Antibody substitutions at the interface with endoribonuclease YbeY

The target was bacterial endoribonuclease YbeY: MITINVEQSVLKDEQKLPKDLIMHVQEAVNGTVPMKKDGVIEVAFVSEAHIQRLNRTHRGKDTITDVLSFEYPDQKDIIGDVAICYNQAKRQAQEGILKEVVDLLVHGILHVLGYDHEKSGQDKLMFSLQDKIVDLLL

The starting antibody Fv, with its heavy chain (HC) and light chain (LC) each numbered sequentially, was: VH: EVQLQQSGAELVKPGASVKLSCTASGFSITSQVLHWVKQRPEQGLEWIGRIIVDQGTTKYDPKFQGKATITADTSSNSAYLQLSSLTSEDTAVYYCSRESILAGLDYWGQGTLVTVSA VL: DIQMTQSPSSLSASLGGKVTITCKASQDIEKAVAWYQHKPGKGPRLLIHYANVLQPGIPSRFSGSGSGRDYSFSISNLEPEDIATYYCLQSNNDYTFGGGTKLEIK

Modelled complex:
């Protein structure tokens, strides 16, 4: 069972995800993803400068990105971290900022849970799970 | 549980080298960033450098360029700090730490005392 | 290189009181600051990250604030276990510790 904590103090009040939506994301992930571990996924919204710094420090890429996620396999309490850049999400959004942010949030959570769209045919499974979860929410 | 277990205290002679270890349990270092930090007796904490483990890339504070070498070995789940050309200025406690992307340096080893004595 | 000026270097306060420690960065660090408690014989303990985010398991009497170059850390309702040295750390560009603040309780 996964618990999702979201730190969003960098956002203006109107930009923040409602607490109800965050709980629905948590419930949808727990109900849709076949998972074998319990733990907390820490999520934070960060500025463009902050995510560029994280991307440089952790991935060696000095660019702004929309989401960064890191899994901690074998860790029992905090099992992963997700950082989301709201302003990058806003620039790339096709169907509104709320849907884009939820897409990135679910995408990051699935990466923490071990799904990888870049390897061994897992891309279709991951995007299918992502689409199912997002459809339950919006 | 997450732990960083450091190697035991070292007593070494000036001019020698020493290699300290930091072994992780409860997580894999493969995708992590690991740091080394120095504290001289009755002094503050000083950042030495860090390694991005999966890339093998390092960065050091300029004060430690040429003094310190950070490496990692994913098969032993361990990071290492090598200190060369030891002097009395190198007498200190050395800490390893993990950097998470959200919390910074959130887990720390217990420290390893290095004493450089003639 | 970013310098961190931590003040004061030492302080003494009474049980149940409140103390405030400050760190000033030489440039804007975008809240990339964390606060650590350090006791002899142990590794540093992360208390607060990203200026004001309390680490899980840390009592709410610890708090942080600030933005830009100016950051503060406070301990309210001081307890004997709070005797320690406290450090700020900036991580906006490389890593720089403040000079530390040695807290004693009288």
């Amino acid at each position: 069972m996964i618990t999702i904590n979201v730190e969003q103090s960098v956002l203006k009040d109107e930009q923040k995800l409602p607490k109800d939506l965050i709980m629905h994301v948590q419930e949808a992930v727990n109900g849709t993803v076949p998972m074998k571990k319990d733990g907390v996924i820490e999520v934070a919204f960060v500025s463009e400068a902050h995510i560029q710094r994280l991307n440089r420090t952790h991935r060696g890429k000095d660019t702004i990105t929309d989401v960064l996620s890191f899994e901690y396999p074998d860790q029992k309490d905090i099992i992963g971290d997700v950082a989301i850049c709201y302003n990058q999400a806003k620039r790339q959004a096709q169907e509104g900022i709320l849907k884009e942010v939820v897409d990135l949030l679910v995408h990051g959570i699935l990466h923490v849970l071990g799904y990888d769209h870049e390897k061994s045919g897992q891309d279709k499974l991951m995007f299918s799970l992502q689409d199912k979860i997002v459809d339950l929410l919006l | 549980e997450v732990q960083l277990q450091q190697s035991g205290a070292e007593l070494v002679k000036p001019g020698a080298s020493v290699k300290l270890s930091c072994t992780a349990s409860g997580f894999s270092i493969t995708s992590q960033v690991l740091h080394w930090v120095k504290q001289r007796p009755e002094q503050g904490l000083e950042w030495i450098g860090r390694i991005i483990v999966d890339q093998g890339t390092t960065k050091y504070d300029p004060k430690f360029q040429g003094k310190a070498t950070i490496t990692a070995d994913t098969s032993s789940n361990s990071a290492y700090l090598q200190l060369s050309s030891l002097t009395s200025e190198d007498t200190a406690v050395y800490y390893c730490s993990r950097e998470s992307i959200l919390a910074g340096l959130d887990y720390w080893g217990q420290g390893t005392l290095v004493t450089v004595s003639a | 290189d970013i310098q961190m000026t931590q003040s004061p270097s030492s302080l003494s306060a009474s049980l149940g009181g409140k103390v405030t420690i400050t760190c000033k960065a030489s440039q804007d660090i975008e809240k990339a600051v964390a606060w650590y408690q350090h006791k002899p014989g142990k590794g540093p303990r992360l208390l607060i990250h990203y200026a004001n985010v309390l680490q899980p398991g840390i009592p709410s009497r610890f708090s942080g604030s600030g933005s830009g170059r100016d950051y503060s850390f406070s301990i309210s309702n001081l307890e004997p276990e709070d005797i320690a040295t406290y450090y700020c750390l900036q991580s906006n560009n490389d890593y720089t510790f403040g000079g530390g603040t040695k807290l004693e309780i009288k």

All structures and effects described here were computed, and none was measured in an experiment.

The first candidate combined HC R98Y and HC L102G, both in CDR-H3, and was predicted to impair binding severely. HC R98 had hydrogen-bonded to target Q75, while HC L102 had rested on the target's strand residues E42, V43, A44, D81 and A83. The candidate could not be placed reliably on YbeY. Glycine leaves no side chain to cover that surface, and tyrosine may not reproduce arginine's bond, but the two effects were not separated.

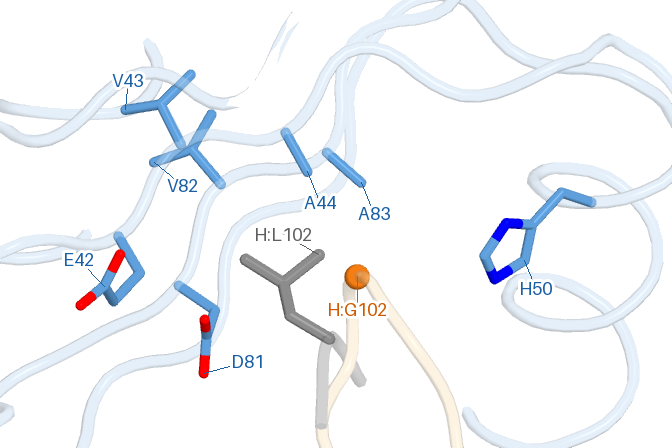
HC L102G is shown near target E42, A44, D81 and A83, with the old side chain in gray, the new residue in orange and the target's residues in blue. Only one of the repeated predictions is pictured each time, with dashes for its possible hydrogen bonds; a bond that most other predictions lack is treated as absent in the text.

HC G26Q with HC E99R, again made from the starting design, was also predicted to impair binding greatly. HC G26 in CDR-H1 had grazed the target's P73 to Q75 loop, and HC E99 in CDR-H3 had lain against target H58. No trustworthy pose emerged. Reversing a charge beside the histidine or losing glycine's backbone freedom could each have contributed.

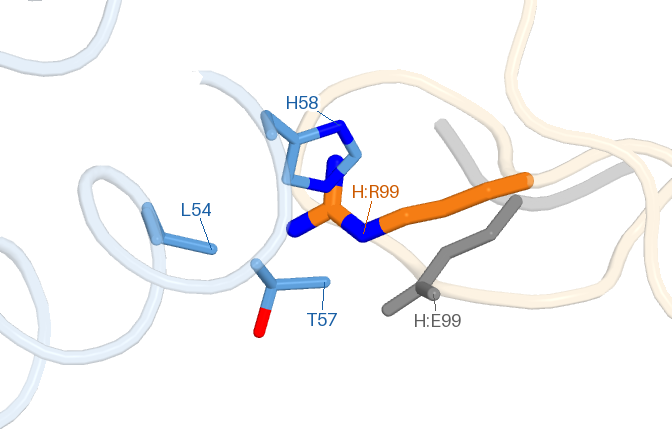
HC E99R is shown with target L54, T57 and H58, with the candidate laid onto the earlier design's pose.

Pairing HC I101T with HC Y107N in CDR-H3 strongly impaired predicted binding. HC I101 had sat among target H58, L68, F70 and D81, whereas HC Y107 had only brushed target D77. A smaller, polar threonine plausibly suited that largely hydrophobic patch poorly, though with two substitutions and no dependable pose the cause stayed open. The starting Fv remained the working design.

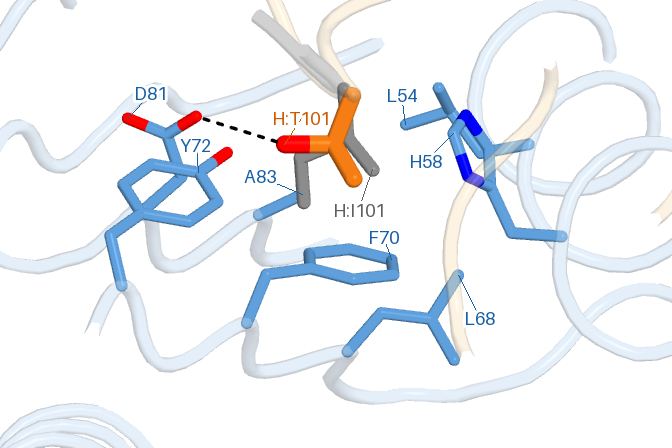
HC I101T is shown among target L54, H58, L68, F70 and D81.

HC S31M, in CDR-H1, left predicted binding about the same. Serine had made only glancing contact with target F70, and the longer methionine did no more, so its extra hydrophobic surface apparently went unused. It was not kept.

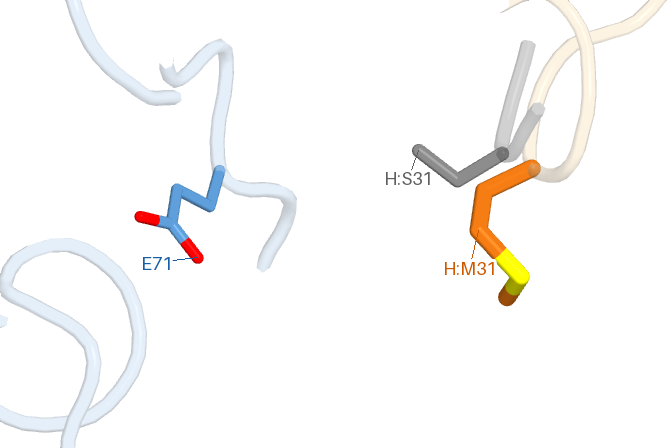
HC S31M is shown beside target E71.

HC F27L, in the same loop, was predicted to improve binding. Phenylalanine had skimmed target P73 and Q75, and leucine lay just as lightly against target Y72, D74 and Q75. Farther away, LC A32 gained packing against target R53 and LC N92 a backbone hydrogen bond to target R56, while HC I52 lost contact with target T57 and LC V53 with target E7. The local contacts did not explain the gain, although the smaller side chain may have let the Fv settle differently. This candidate became the working design.

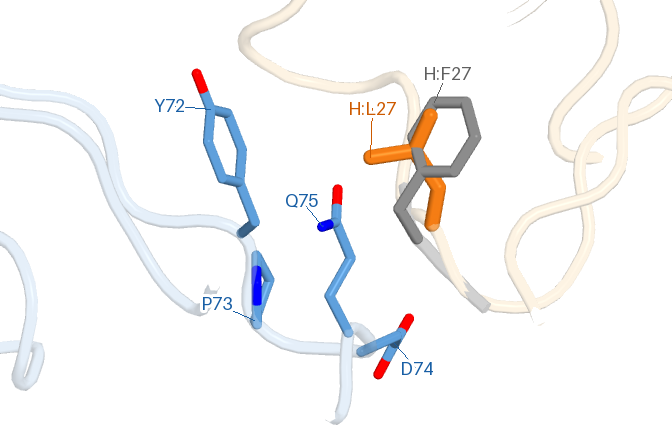
HC F27L is shown next to target Y72, P73, D74 and Q75.

The next candidate carried HC L27K and, in CDR-L3, LC S91E, which together were predicted to impair binding. Where leucine had made light contacts, lysine packed against target D74 and formed a backbone hydrogen bond to it. LC position 91 went from grazing target R53 to a backbone hydrogen bond with it. Target Y72 also gained contacts with HC S100 and HC I101 but lost one with HC Q32. Neither new charge formed a salt bridge, so the cost of shedding water may have gone unpaid. Both substitutions were dropped.

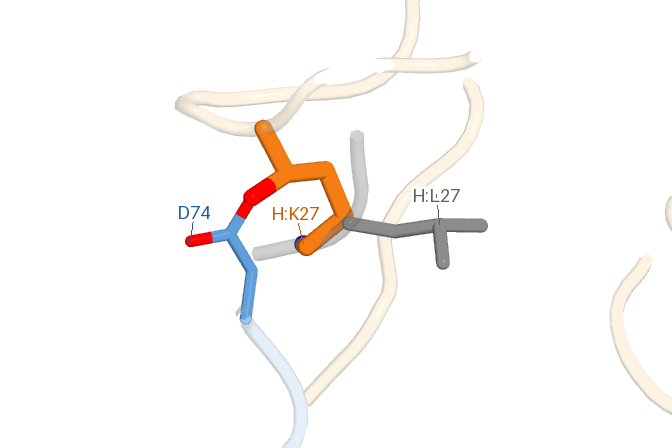
HC L27K is shown with target D74, with the old binder laid onto the new pose.

HC I101F together with LC N92G, in CDR-L3, improved predicted binding. Phenylalanine kept isoleucine's contacts with target H58, L68, F70 and D81, reached target L54 and added a backbone hydrogen bond to target Y72. Glycine retained the backbone hydrogen bond to target R56, which evidently did not need the asparagine side chain. LC E30 also gained a salt bridge with target R53, and both it and LC Y50 hydrogen-bonded to target S47. Fuller coverage of the hydrophobic patch or a more accommodating CDR-L3 could have helped, and neither was tested alone. Both substitutions joined the working design.

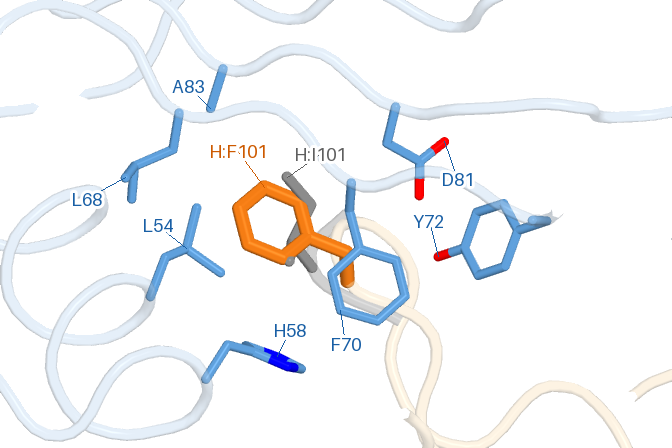
HC I101F is shown among target L54, H58, L68, F70, Y72 and D81.

HC R98K was predicted to impair binding. Arginine's hydrogen bond to target Q75 gave way to a faint contact. HC F101 picked up target A83, but LC Y50 lost its bond to target S47 and LC V53 its packing against target E7. Since lysine preserved the charge, the position seemed to depend on arginine's reach and hydrogen-bonding geometry. Arginine stayed.

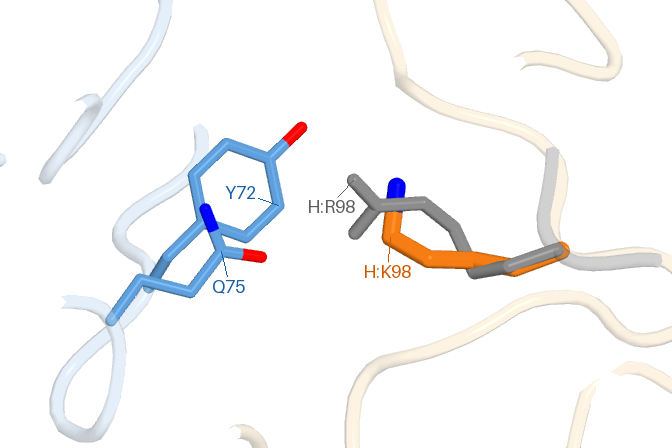
HC R98K is shown with target Y72 and Q75.

With LC A32E, in CDR-L1, predicted binding was essentially unchanged. Alanine had rested against target R53, and glutamate formed a salt bridge with it while packing against target H50. HC I52, HC Q55 and HC L102 gained contacts too. However, LC E30 lost its own salt bridge to target R53, along with its contacts to target S47 and A49. One glutamate appeared simply to have taken over the arginine from the other, and the substitution was not carried forward.

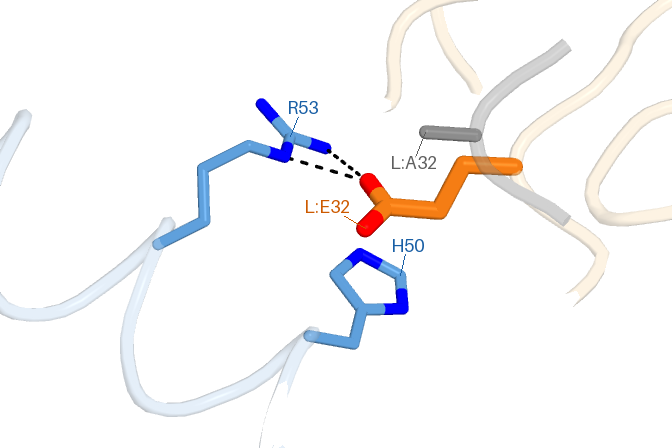
LC A32E is shown with target H50 and R53.

A candidate with HC Q32V in CDR-H1 and LC E30L in CDR-L1 was predicted to impair binding sharply. HC Q32 had lightly touched target F70 and Y72, and valine brushed only the latter. LC E30 had made a hydrogen bond to target S47 and both a salt bridge and a backbone hydrogen bond to target R53. Leucine lost these and kept only the packing against target A49. Stripping polar groups from this part of the interface was a plausible cost, but the share of each substitution was unknown. Neither was kept.

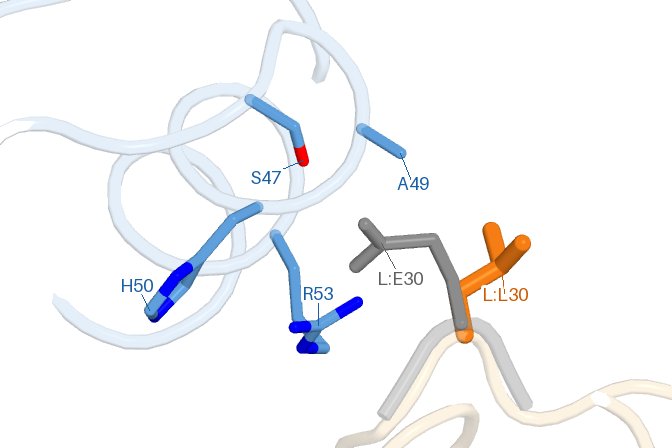
LC E30L is shown with target S47, A49, H50 and R53.

HC S31R made no appreciable difference to predicted binding. Like serine and methionine, arginine merely grazed target F70. HC L27 gained packing against target Q75, while LC Y50 lost its bond to target S47. HC position 31 seemed too peripheral for a longer side chain to find a partner, and serine was retained.

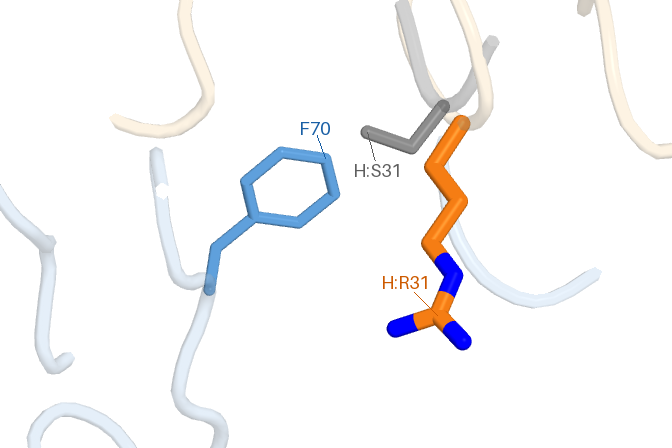
HC S31R is shown beside target F70.

HC F101L was predicted to improve binding. Leucine held all of phenylalanine's contacts, packing against target L54, H58, L68, F70 and D81 and keeping the backbone hydrogen bond to target Y72. Its neighbors added backbone hydrogen bonds, HC S100 to target H58 and HC L102 to target D81, although LC Y50 and LC V53 lost contacts with target S47 and E7, respectively. Leucine probably covered the same patch with less bulk than a rigid ring, letting CDR-H3 sit more snugly. It entered the working design.

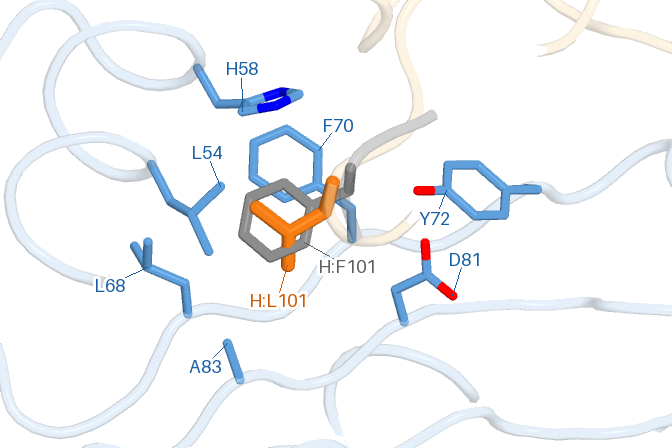
HC F101L is shown among target L54, H58, L68, F70, Y72 and D81.

LC Y95F, in CDR-L3, impaired predicted binding. Tyrosine had just reached target T57, and phenylalanine made no consistent target contact. HC S100 lost its backbone bond to target H58, while new contacts joined HC R98 to target Y72, HC E99 to target H58 and LC S91 to target R53. That exchange gave no clear explanation, though the hydroxyl may have helped position the nearby loops. Tyrosine stayed.

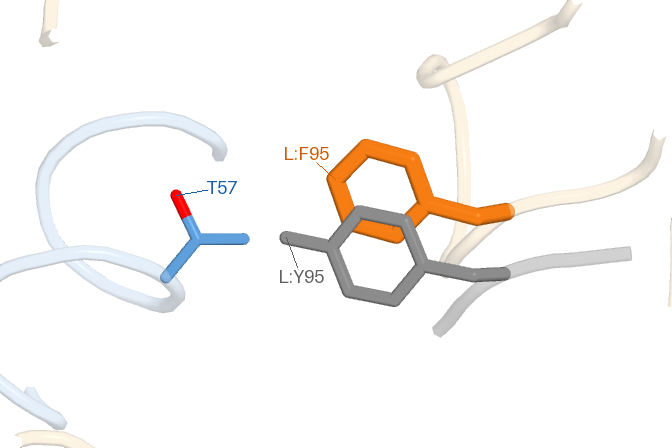
LC Y95F is shown near target T57.

Combining HC S31I with LC G92L was predicted to impair binding by a wide margin. Isoleucine skimmed target F70, as serine had, and also target E71. Leucine lost glycine's backbone hydrogen bond to target R56 and only brushed that residue and target R53. Despite some new contacts elsewhere, HC S100 lost its bond to target H58 and LC A32 its packing against target R53. A bulky nonpolar group may have fitted poorly beside these arginines, where asparagine and glycine had both allowed the bond, but the isoleucine was never tested alone. The pair was discarded.

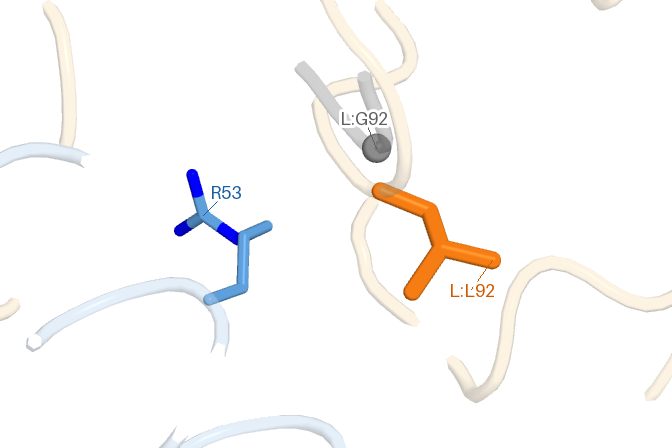
LC G92L is shown beside target R53.

HC L101R was predicted to impair binding. Arginine still packed against target L54, H58 and F70 and formed hydrogen bonds with target H50, H58 and Y72, but it gave up leucine's packing against target L68 and D81. The pose shifted, giving HC G26 and HC S28 new contacts around target D74 and Q75 while HC V2, HC Q32 and HC V33 lost packing. The patch apparently accommodated a long, charged side chain less well than a compact hydrophobic one, so leucine stayed.

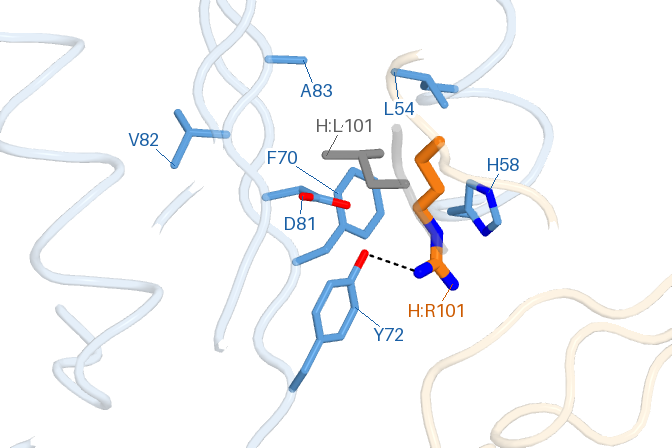
HC L101R is shown among target L54, H58, F70, Y72 and D81.

The best design overall carried HC F27L, HC I101L and LC N92G, and was predicted to bind far better than the starting Fv: VH: EVQLQQSGAELVKPGASVKLSCTASGLSITSQVLHWVKQRPEQGLEWIGRIIVDQGTTKYDPKFQGKATITADTSSNSAYLQLSSLTSEDTAVYYCSRESLLAGLDYWGQGTLVTVSA VL: DIQMTQSPSSLSASLGGKVTITCKASQDIEKAVAWYQHKPGKGPRLLIHYANVLQPGIPSRFSGSGSGRDYSFSISNLEPEDIATYYCLQSGNDYTFGGGTKLEIK

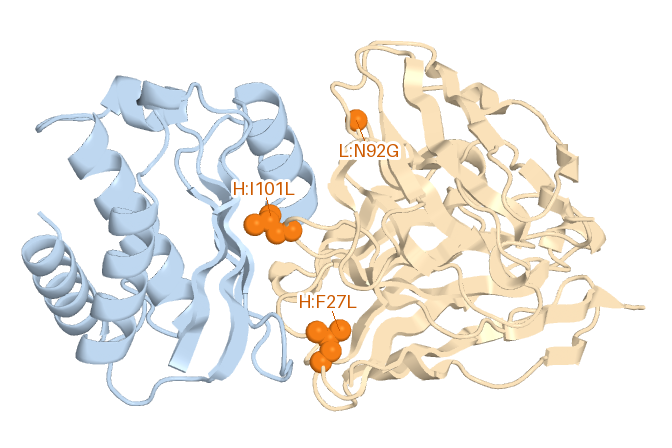
The whole final complex is shown with the target in pale blue, the binder in pale orange and the side chains that differ from the start as orange spheres.

Taken together, the predictions favored an interface centered on CDR-H3. In the confidently modelled final complex, HC L101 covered target L54, H58, L68 and F70, and HC L102 lay across target E42, A44 and D81. Leucine did better than phenylalanine or arginine at HC 101, and arginine did better than lysine at HC 98, facing target Q75. HC V33, HC I52, HC E99 and HC S100 surrounded target H58.

Around that center, the predictions favored leucine over phenylalanine at HC 27 and tyrosine over phenylalanine at LC 95. With less certainty, because the evidence came from paired substitutions, they favored glycine at LC 92 beside target R56 and glutamate at LC 30, although its salt bridge to target R53 was not among the final contacts. A second glutamate at LC 32, or methionine or arginine at HC 31, brought no predicted gain. The changes to avoid were those that shrank the hydrophobic tip of CDR-H3 to glycine or made it polar, reversed the charge at HC 99, or put leucine beside the target's R53 and R56, though most of these were also seen only in pairs. Extra hydrogen bonds alone were no guarantee of better predicted binding.